A binder to this bacterial NAD-dependent epimerase/dehydratase has to cover a largely polar site, where helix surfaces meet loops and charged side chains sit among backbone groups. Polar groups that lose their water on binding need new partners, and a 63-residue minibinder must supply them from its helices. All structures here are predictions, and every shift in binding is a computer model's assessment of a predicted interface, not a measurement.

Target sequence: MGNKGKILVTGGRGFIGVNLIQPLLQSRDVRVLDNLQRASPTGWQNQAADFFQGDVLEPGSLVPAFTDVPKVIHLAAYGSVVESVADPTSNFAVNVHGTLNVMNAAVEAGVERLIFASTGGALIGDATPPVDERSLPKPISPYGASKLCGEAYCHAFAKSYHLETVCLRFGNVYGPHSAHKKGAVTTFIKALMKDEPIVIYGDGSASRDYIHVEDLGSGIAAALEVPVEGSETFHLASGRETTVLELADILRQVAGKPHHPIHFKAARRGEVSRNFATYEKARCAFGFKPKWRLEDGLAATWEWFISQGEHVFSVEATDS

Starting binder: MTPEERREEIARLRRRIRRLRRLLRYQQDLRRSGEDTSAWNKRLIRIYKAQVRKYERALRRVQ

Computed backbone of the complex, before any changes:
């Protein structure tokens, strides 16, 4: 299957990984590195990708996975703002030290390009949206800070070791195989399925940019081949601002429960009030254009959760 | 292996060898100039040399 060499995906059994890898396997030879601590319970069992169990905190465990790999997609990370506020040391270890271990392994293996899974809103912090790649990063959480560290190392390694890097700043990703996630989409869908109140932290006016995982995956795949001089950064986002209350309303309509109760709780520390991004730079550079309307994508995600039945409640929630 | 697959594999191996040789030369130039004489520089030189030999053997087997 193609002699372009293997694509290594770290964290490839997580939510984004399982959704990215299936389309990628149609044209590429794929290898997965995962420690399985935050793996999706579904989506990878039938994928024809080589699997290597390893941990970004264990540099020796990375070596076999990086053999004969020209390109790396680095997804392995802790993805929760709230968890990072509660345990900044663990977040630093995985997201900063672990990323450095991956980058050192890439340099030793002669990897040509590393795609870094960064973040948009958490990295930028409180700024007037829409944000773009020129917006000054002022993260307000250890999670956002950890991703900014990763971007800085990507730029430095491109200059110091000739490792091409592409930093991709994700919006809030949703879609199939997300039952183990703690984000608003999963949490609200599960509440609707169990006939329990939707819980909103704050007054519901906080906003995010929600991007379907298929649209994100197409952007990640395109970034493997985009012409880059050293290091580049792109937002991969839908460009649509959606309040948490609007998200809840859409999901209630999708579930056929338009009057389902919503309970409000105090806002949480480290969470940005408003966030959405323009994807214009990615559009110009590699034709990135999200195709999913939020309403359609949420309806499809609801149908996926329904199709899984009670199994979605038996998984431990994580935020990766 | 079909003839097309063999040609693609040869091209792939040659690209890897060119990449590794370029990285090797870069590290050797840094060491020769004294700009980088660290243990990390020395390790990269050793690793890249070994990898070039490995890929050159693989190329000979496919040809």
């Amino acid at each position: 299957m193609g002699n372009k060499g293997k694509i290594l995906v770290t964290g490839g059994r997580g939510f984004i990984g399982v959704n990215l890898i299936q389309p990628l396997l149609q044209s590429r030879d794929v290898r997965v590195l995962d420690n399985l601590q935050r793996a999706s319970p579904t989506g990878w069992q039938n994928q024809a990708a080589d699997f290597f169990q390893g941990d970004v905190l264990e540099p020796g465990s990375l070596v076999p996975a990086f053999t004969d790999v020209p390109k790396v997609i680095h997804l392995a990370a802790y993805g929760s703002v709230v968890e990072s506020v509660a345990d900044p040391t663990s977040n630093f270890a995985v997201n900063v030290h672990g990323t450095l271990n991956v980058m050192n392994a890439a340099v030793e293996a002669g990897v040509e390009r590393l795609i870094f899974a960064s973040t948009g809103g958490a990295l930028i912090g409180d700024a007037t949206p829409p944000v773009d790649e020129r917006s000054l990063p002022k993260p307000i959480s250890p999670y956002g800070a950890s991703k900014l560290c990763g971007e800085a190392y990507c730029h430095a390694f491109a200059k110091s070791y000739h490792l091409e890097t592409v930093c991709l700043r994700f919006g809030n990703v949703y879609g199939p195989h997300s039952a183990h996630k703690k984000g608003a989409v999963t949490t609200f869908i599960k509440a609707l399925m169990k006939d329990e109140p939707i819980v909103i932290y704050g007054d519901g006016s906080a906003s995010r940019d929600y991007i379907h995982v298929e649209d994100l995956g197409s952007g990640i795949a395109a970034a493997l081949e985009v012409p880059v001089e050293g290091s580049e950064t792109f937002h991969l986002a839908s460009g649509r601002e959606t309040t948490v209350l609007e998200l809840a309303d859409i999901l209630r309509q999708v579930a056929g429960k338009p009057h389902h109760p919503i309970h409000f709780k105090a806002a949480r520390r480290g969470e940005v009030s408003r966030n959405f991004a323009t994807y214009e730079k990615a559009r110009c550079a590699f034709g990135f254009k999200p195709k999913w309307r939020l309403e359609d994508g949420l309806a499809a995600t609801w149908e996926w959760f329904i199709s899984q039945g009670e199994h979605v409640f038996s998984v431990e929630a994580t935020d990766s | 292996m079909t003839p097309e697959e063999r040609r693609e594999e040869i091209a792939r191996l040659r690209r890897r060898i060119r990449r590794l040789r370029r990285l090797l030369r870069y590290q050797q130039d840094l060491r020769r100039s004294g700009e980088d004489t660290s243990a990390w520089n020395k390790r990269l030189i050793r690793i890249y040399k070994a990898q070039v030999r490995k890929y050159e053997r693989a190329l000979r087997r496919v040809q």

The binder's first helix lies along the target's loops, from N3 and D68 to G110 and H162, while its second helix meets the target's V107, E108 and D68. Changes always refer to the binder. Each variant is compared with the parent sequence, the best design up to that point.

## Variant 1: E9M and Y26N

Both changes fall in the first helix. E9 grazes the target's N3, while Y26 hydrogen-bonds to the backbone of the target's S160 and rests against H162. Computed binding goes down sharply, and the starting design remains the parent sequence.

M9 packs against the target's N3. N26 hydrogen-bonds to the target's H162 but loses the bond to S160, and binder R16 loses its salt bridge with the target's D68. Asparagine may be too short to replace the tyrosine, although the two changes cannot be separated.

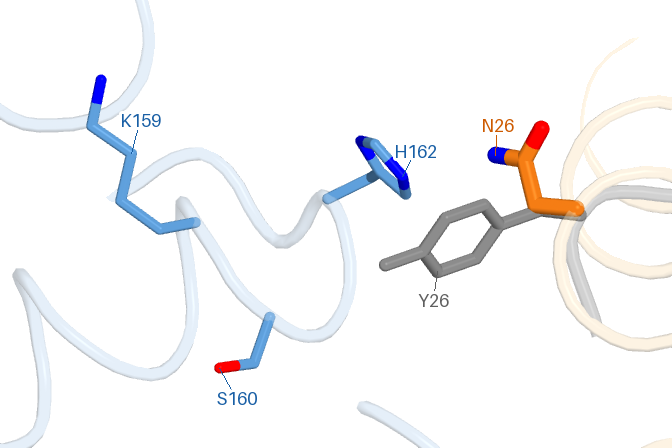
Y26N near the target's K159, S160 and H162, with the old side chain in gray, the new one in orange and target residues in blue. The close-ups each come from a single predicted structure, whose polar contacts are dashed; the text counts only contacts that most of the models share.

## Variant 2: E9R and R12Y

E9 is again only in light contact with the target's N3. R12, a helical turn away, packs against N3 and forms a salt bridge with the target's D68. Computed binding goes up, and both changes enter the parent sequence.

R9 packs against the target's N3, while Y12 spreads across N3, K4, G5, D68 and P70 and hydrogen-bonds to D68. Binder R16 switches its salt bridge from the target's D68 to E112. The likely advantage is that tyrosine offers these loops a broad ring while still giving the aspartate a polar partner, though R9 may share the credit.

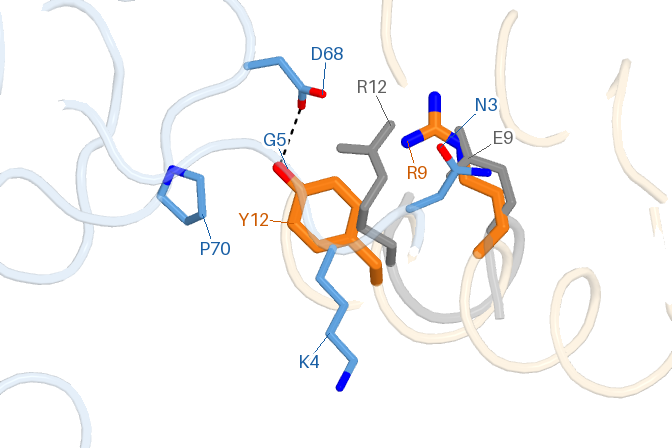
R12Y and E9R beside the target's N3, K4, G5, D68 and P70.

## Variant 3: R19H and Q51N

In the first helix, R19 hydrogen-bonds to the backbone of the target's G110, V111 and H162 and lies against E112. In the second, Q51 bonds to the backbone of the target's E108 and packs against A109. With both shortened, computed binding goes up, and this pair is carried forward too.

H19 keeps the bond to the target's G110 and the packing on E112, whereas N51 only brushes E108 and A109. Hydrogen bonds are lost, so the contacts do not explain the gain. Shorter side chains may simply cost less to hold in place.

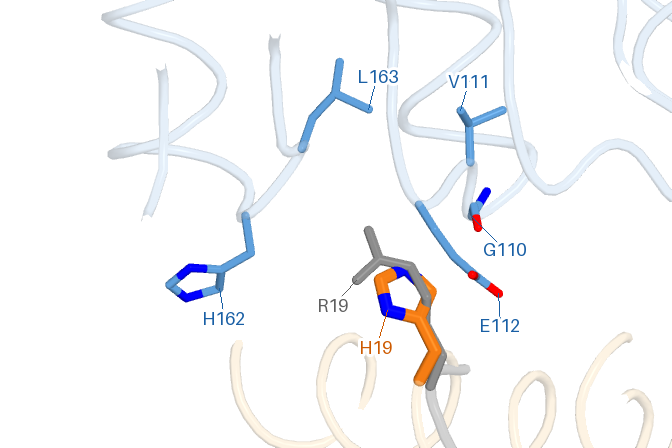
R19H among the target's G110, V111, E112, H162 and L163.

## Variant 4: Y12D and L23N

Y12 covers the target's loops around N3 and D68, while L23, farther along the first helix, skims the target's G110, Y161 and H162. Computed binding goes down by a large margin, leaving the parent sequence unchanged.

D12 retains only the target's N3 and K4, and N23 gains a hydrogen bond to the target's H162. Losing the ring probably matters, and aspartate also brings a negative charge toward the target's acidic D68.

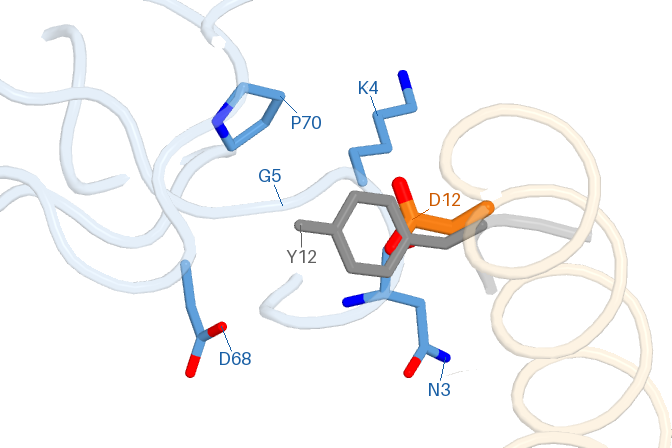
Y12D with the target's N3, K4, G5, D68 and P70.

## Variant 5: E5T and Y12E

E5, near the start of the first helix, makes a backbone hydrogen bond with the target's N3, and Y12 spans the target's N3 to G5, D68 and P70. Computed binding goes down, and neither change is kept.

T5 has no lasting contact. E12 reaches the target's N3, K4 and G5 but not D68 or P70. Glutamate seems to reproduce only part of the tyrosine's coverage, and it cannot normally donate a hydrogen bond to aspartate.

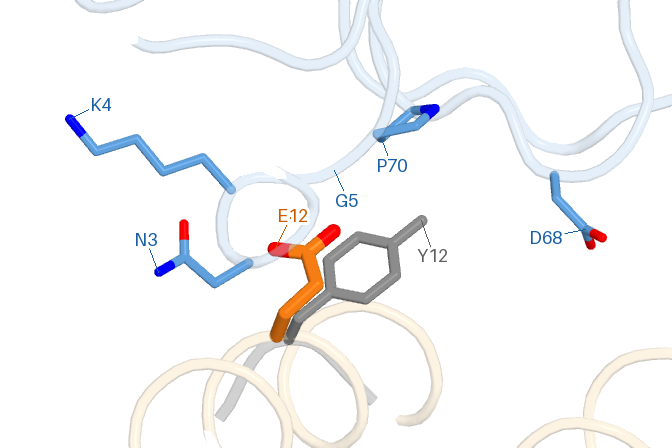
Y12E against the target's N3, K4, G5, D68 and P70.

## Variant 6: Y12P and R43E

This variant replaces Y12, with its bond to the target's D68, and second-helix R43, which packs against and forms a salt bridge with the target's E108. Computed binding goes down steeply, so the parent sequence stands.

No binding pose is predicted with confidence, and new contacts cannot be assigned. Proline tends to disrupt a helix, and E43 would face a like charge. Either could be responsible.

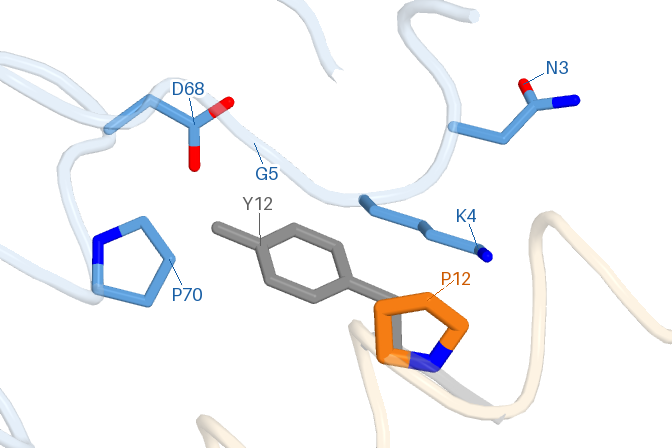
Y12P, with the variant overlaid on the parent sequence's pose, near the target's N3, K4, G5, D68 and P70.

## Variant 7: E8N and L20F

Both first-helix residues are marginal to the interface: E8 brushes the target's N3 and K4, and L20 the target's G110. Computed binding stays about level, and the changes are not adopted.

N8 packs against the target's N3, and F20 against A109 and G110. Binder R15 gains bonds to the target's backbone at N3 and K4, but R9 loses its packing on N3 and R16 its bond to A109. The gains and losses may roughly cancel.

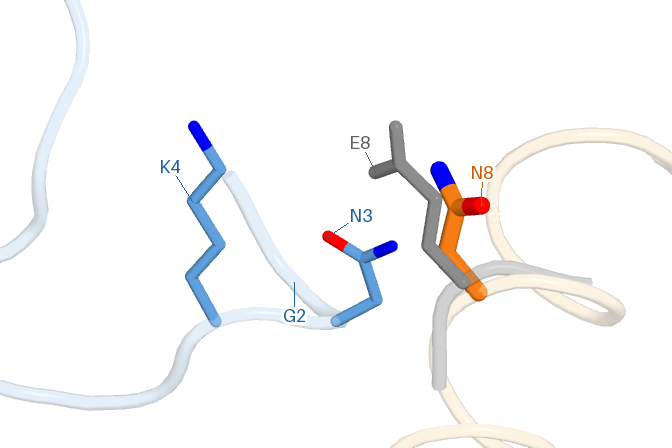
E8N next to the target's G2, N3 and K4.

## Variant 8: Y12S and Y26W

Two tyrosines change together: Y12, on the target's loops around D68, and Y26, which packs against the target's S160 and H162 and bonds to the S160 backbone. The result is a large drop in computed binding, and the parent sequence is retained.

S12 hardly reaches the target's N3 and G5. W26 packs against the target's S160, Y161 and H162 but lacks the hydrogen bond. Serine's hydroxyl appears to be no substitute for a whole tyrosine, although the effect of W26 alone is unknown.

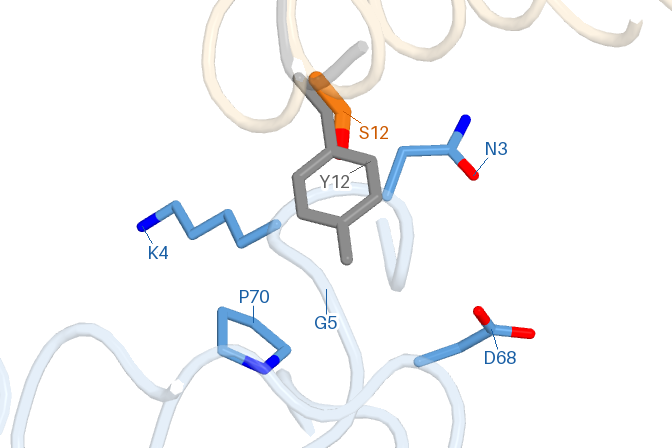
Y12S facing the target's N3, K4, G5, D68 and P70.

## Variant 9: R15L and R16E

These neighboring first-helix arginines both form salt bridges with the target's E112. R16 also packs against the target's P70 and hydrogen-bonds to the backbone of A109 and G110. Computed binding goes down sharply, and both changes are discarded.

The predicted pose is too uncertain to interpret. A plausible cause is that the target's E112 loses both positive partners and is offered another carboxylate instead.

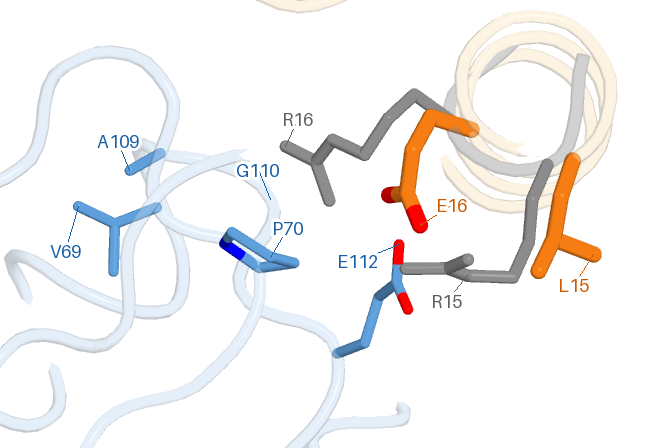
R16E and R15L, with the variant superimposed on the parent sequence's pose, near the target's V69, P70, A109, G110 and E112.

## Variant 10: R16K and Y55V

R16 links the target's P70, A109, G110 and E112, while Y55 in the second helix packs against and hydrogen-bonds to the target's D68. Computed binding goes down a long way, and the parent sequence holds.

K16 forms a salt bridge with the target's D68 in place of the arginine's contacts, and V55 makes no steady contact. Charge alone may be insufficient at position 16, since lysine lacks arginine's flat array of hydrogen-bond donors. Losing Y55 could also contribute.

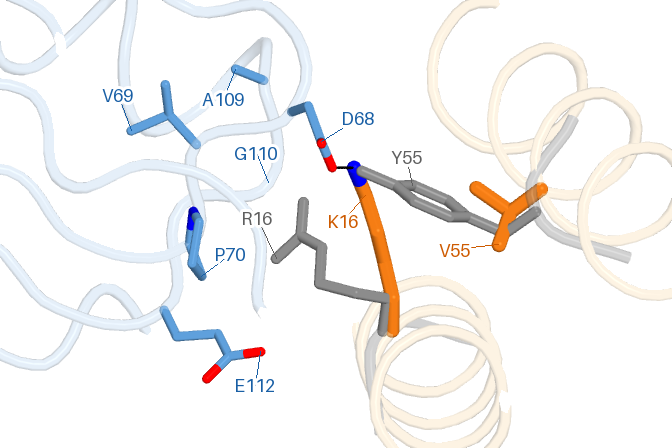
R16K and Y55V around the target's D68, V69, P70, A109, G110 and E112.

## Variant 11: R16S and Y26F

Both residues bond to the target's backbone, R16 at A109 and G110, and Y26 at S160. Without them, computed binding goes down steeply, and the variant is set aside.

The binder adopts a different pose, with S16 packing against and bonding to the target's H162. F26 has no persistent contact, and Y12 loses its bond to the target's D68. The removed guanidinium and hydroxyl groups may together help hold the first helix in register.

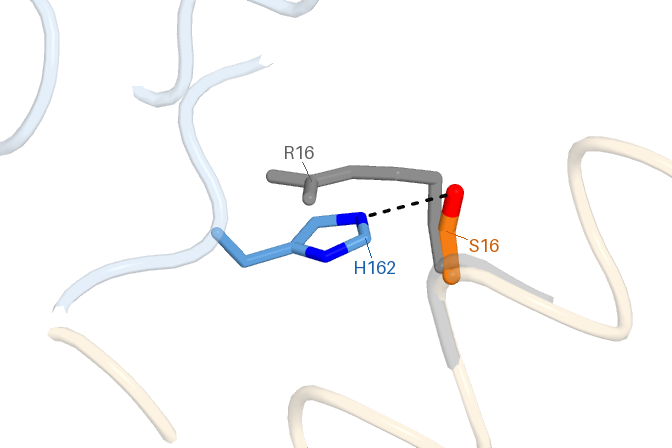
R16S near the target's H162, with the parent binder overlaid on the new pose.

## Variant 12: E8R and Y55H

E8 lightly touches the target's N3 and K4, and Y55 lies against and bonds to the target's D68. Computed binding goes down heavily, so neither change is carried forward.

No reliable pose emerges. Histidine may be too short to take over the tyrosine's bond, or R8 may be unfavorable near the target's K4, but there are no contacts to decide between these readings.

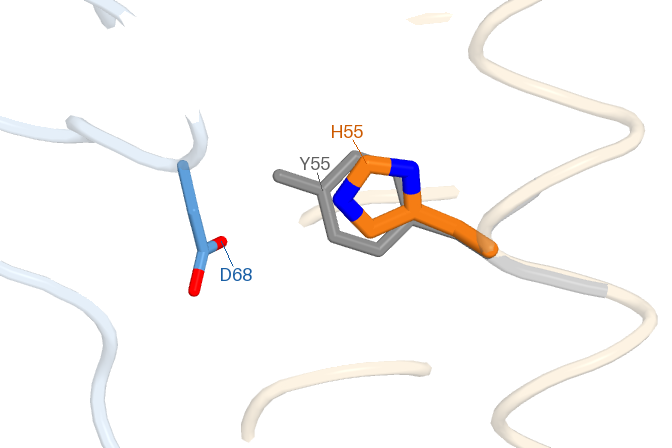
Y55H beside the target's D68, with the variant placed on the parent sequence's pose.

## Variant 13: R16A and L23K

R16 engages the target's P70, A109, G110 and E112, whereas L23 just grazes the target's G110, Y161 and H162. The drop in computed binding is large, and the parent sequence stays.

The binder again has no dependable placement. Alanine can make none of the arginine's side-chain hydrogen bonds, a likely cause, although K23 may add to the loss.

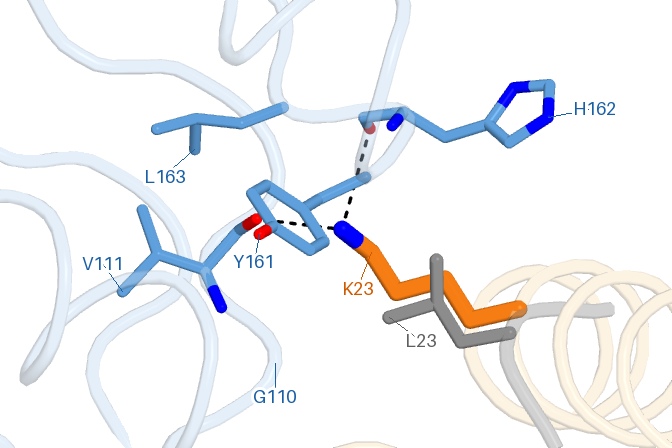
L23K near the target's G110, V111, Y161, H162 and L163.

## Variant 14: R9G and L23K

R9 packs against the target's N3, and L23 sits loosely by the target's G110, Y161 and H162. Computed binding goes down, and these changes are not retained.

G9 scarcely touches the target's N3. K23 packs against the target's G110 and bonds to the Y161 backbone, but Y12 loses its bond to D68 and R16 its bond to A109. Glycine may loosen the helix. K23 is present here with a smaller loss than in variant 13, which suggests that R16A does much of the damage there.

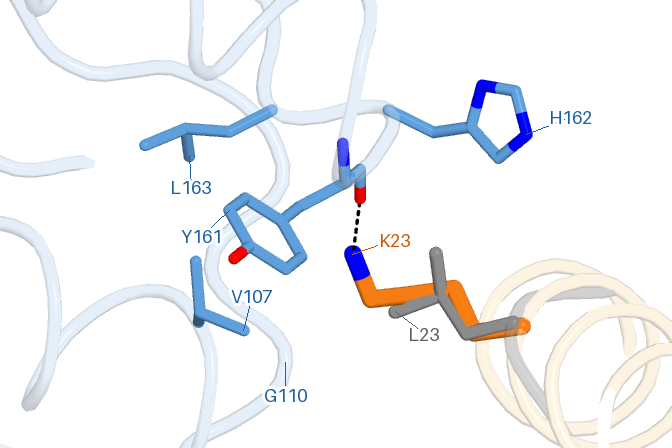
L23K with the target's V107, G110, Y161, H162 and L163.

## What the predictions favor

The best design is variant 3, carrying E9R, R12Y, R19H and Q51N. Its computed binding is far above that of the start, and its interface is predicted with confidence.

Final binder: MTPEERRERIAYLRRRIRHLRRLLRYQQDLRRSGEDTSAWNKRLIRIYKANVRKYERALRRVQ

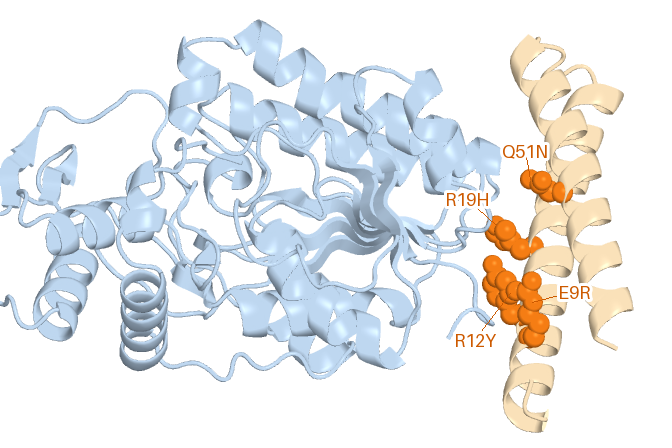
The final complex, with the target in pale blue, the binder in pale orange and side chains that differ from the start as orange spheres.

The predictions favor tyrosine at binder position 12, covering the target's N3 to G5 and P70 while bonding to D68, and arginine at 16, joining the target's A109 and G110 backbone to E112. Every variant that replaces either has lower computed binding, though always alongside a second change. Tyrosines at 26 and 55 also appear preferred, offering hydroxyls to the target's S160 backbone and D68.

Binder R15 and R43 supply positive charge to the target's E112 and E108, R9 packs against N3, and the shorter H19 and N51 are favored as a pair. Binder W40, L44, I47 and Y48 line the target's helix around V107 and E108, but their importance is untested.

The predictions argue against acidic residues facing the target's D68, E108 or E112, against small side chains at 12 or 16, and against proline or glycine within the first helix. Extra contacts from peripheral positions such as 8, 20 and 23 bring no computed gain in these variants, where they coincide with the loss of established ones.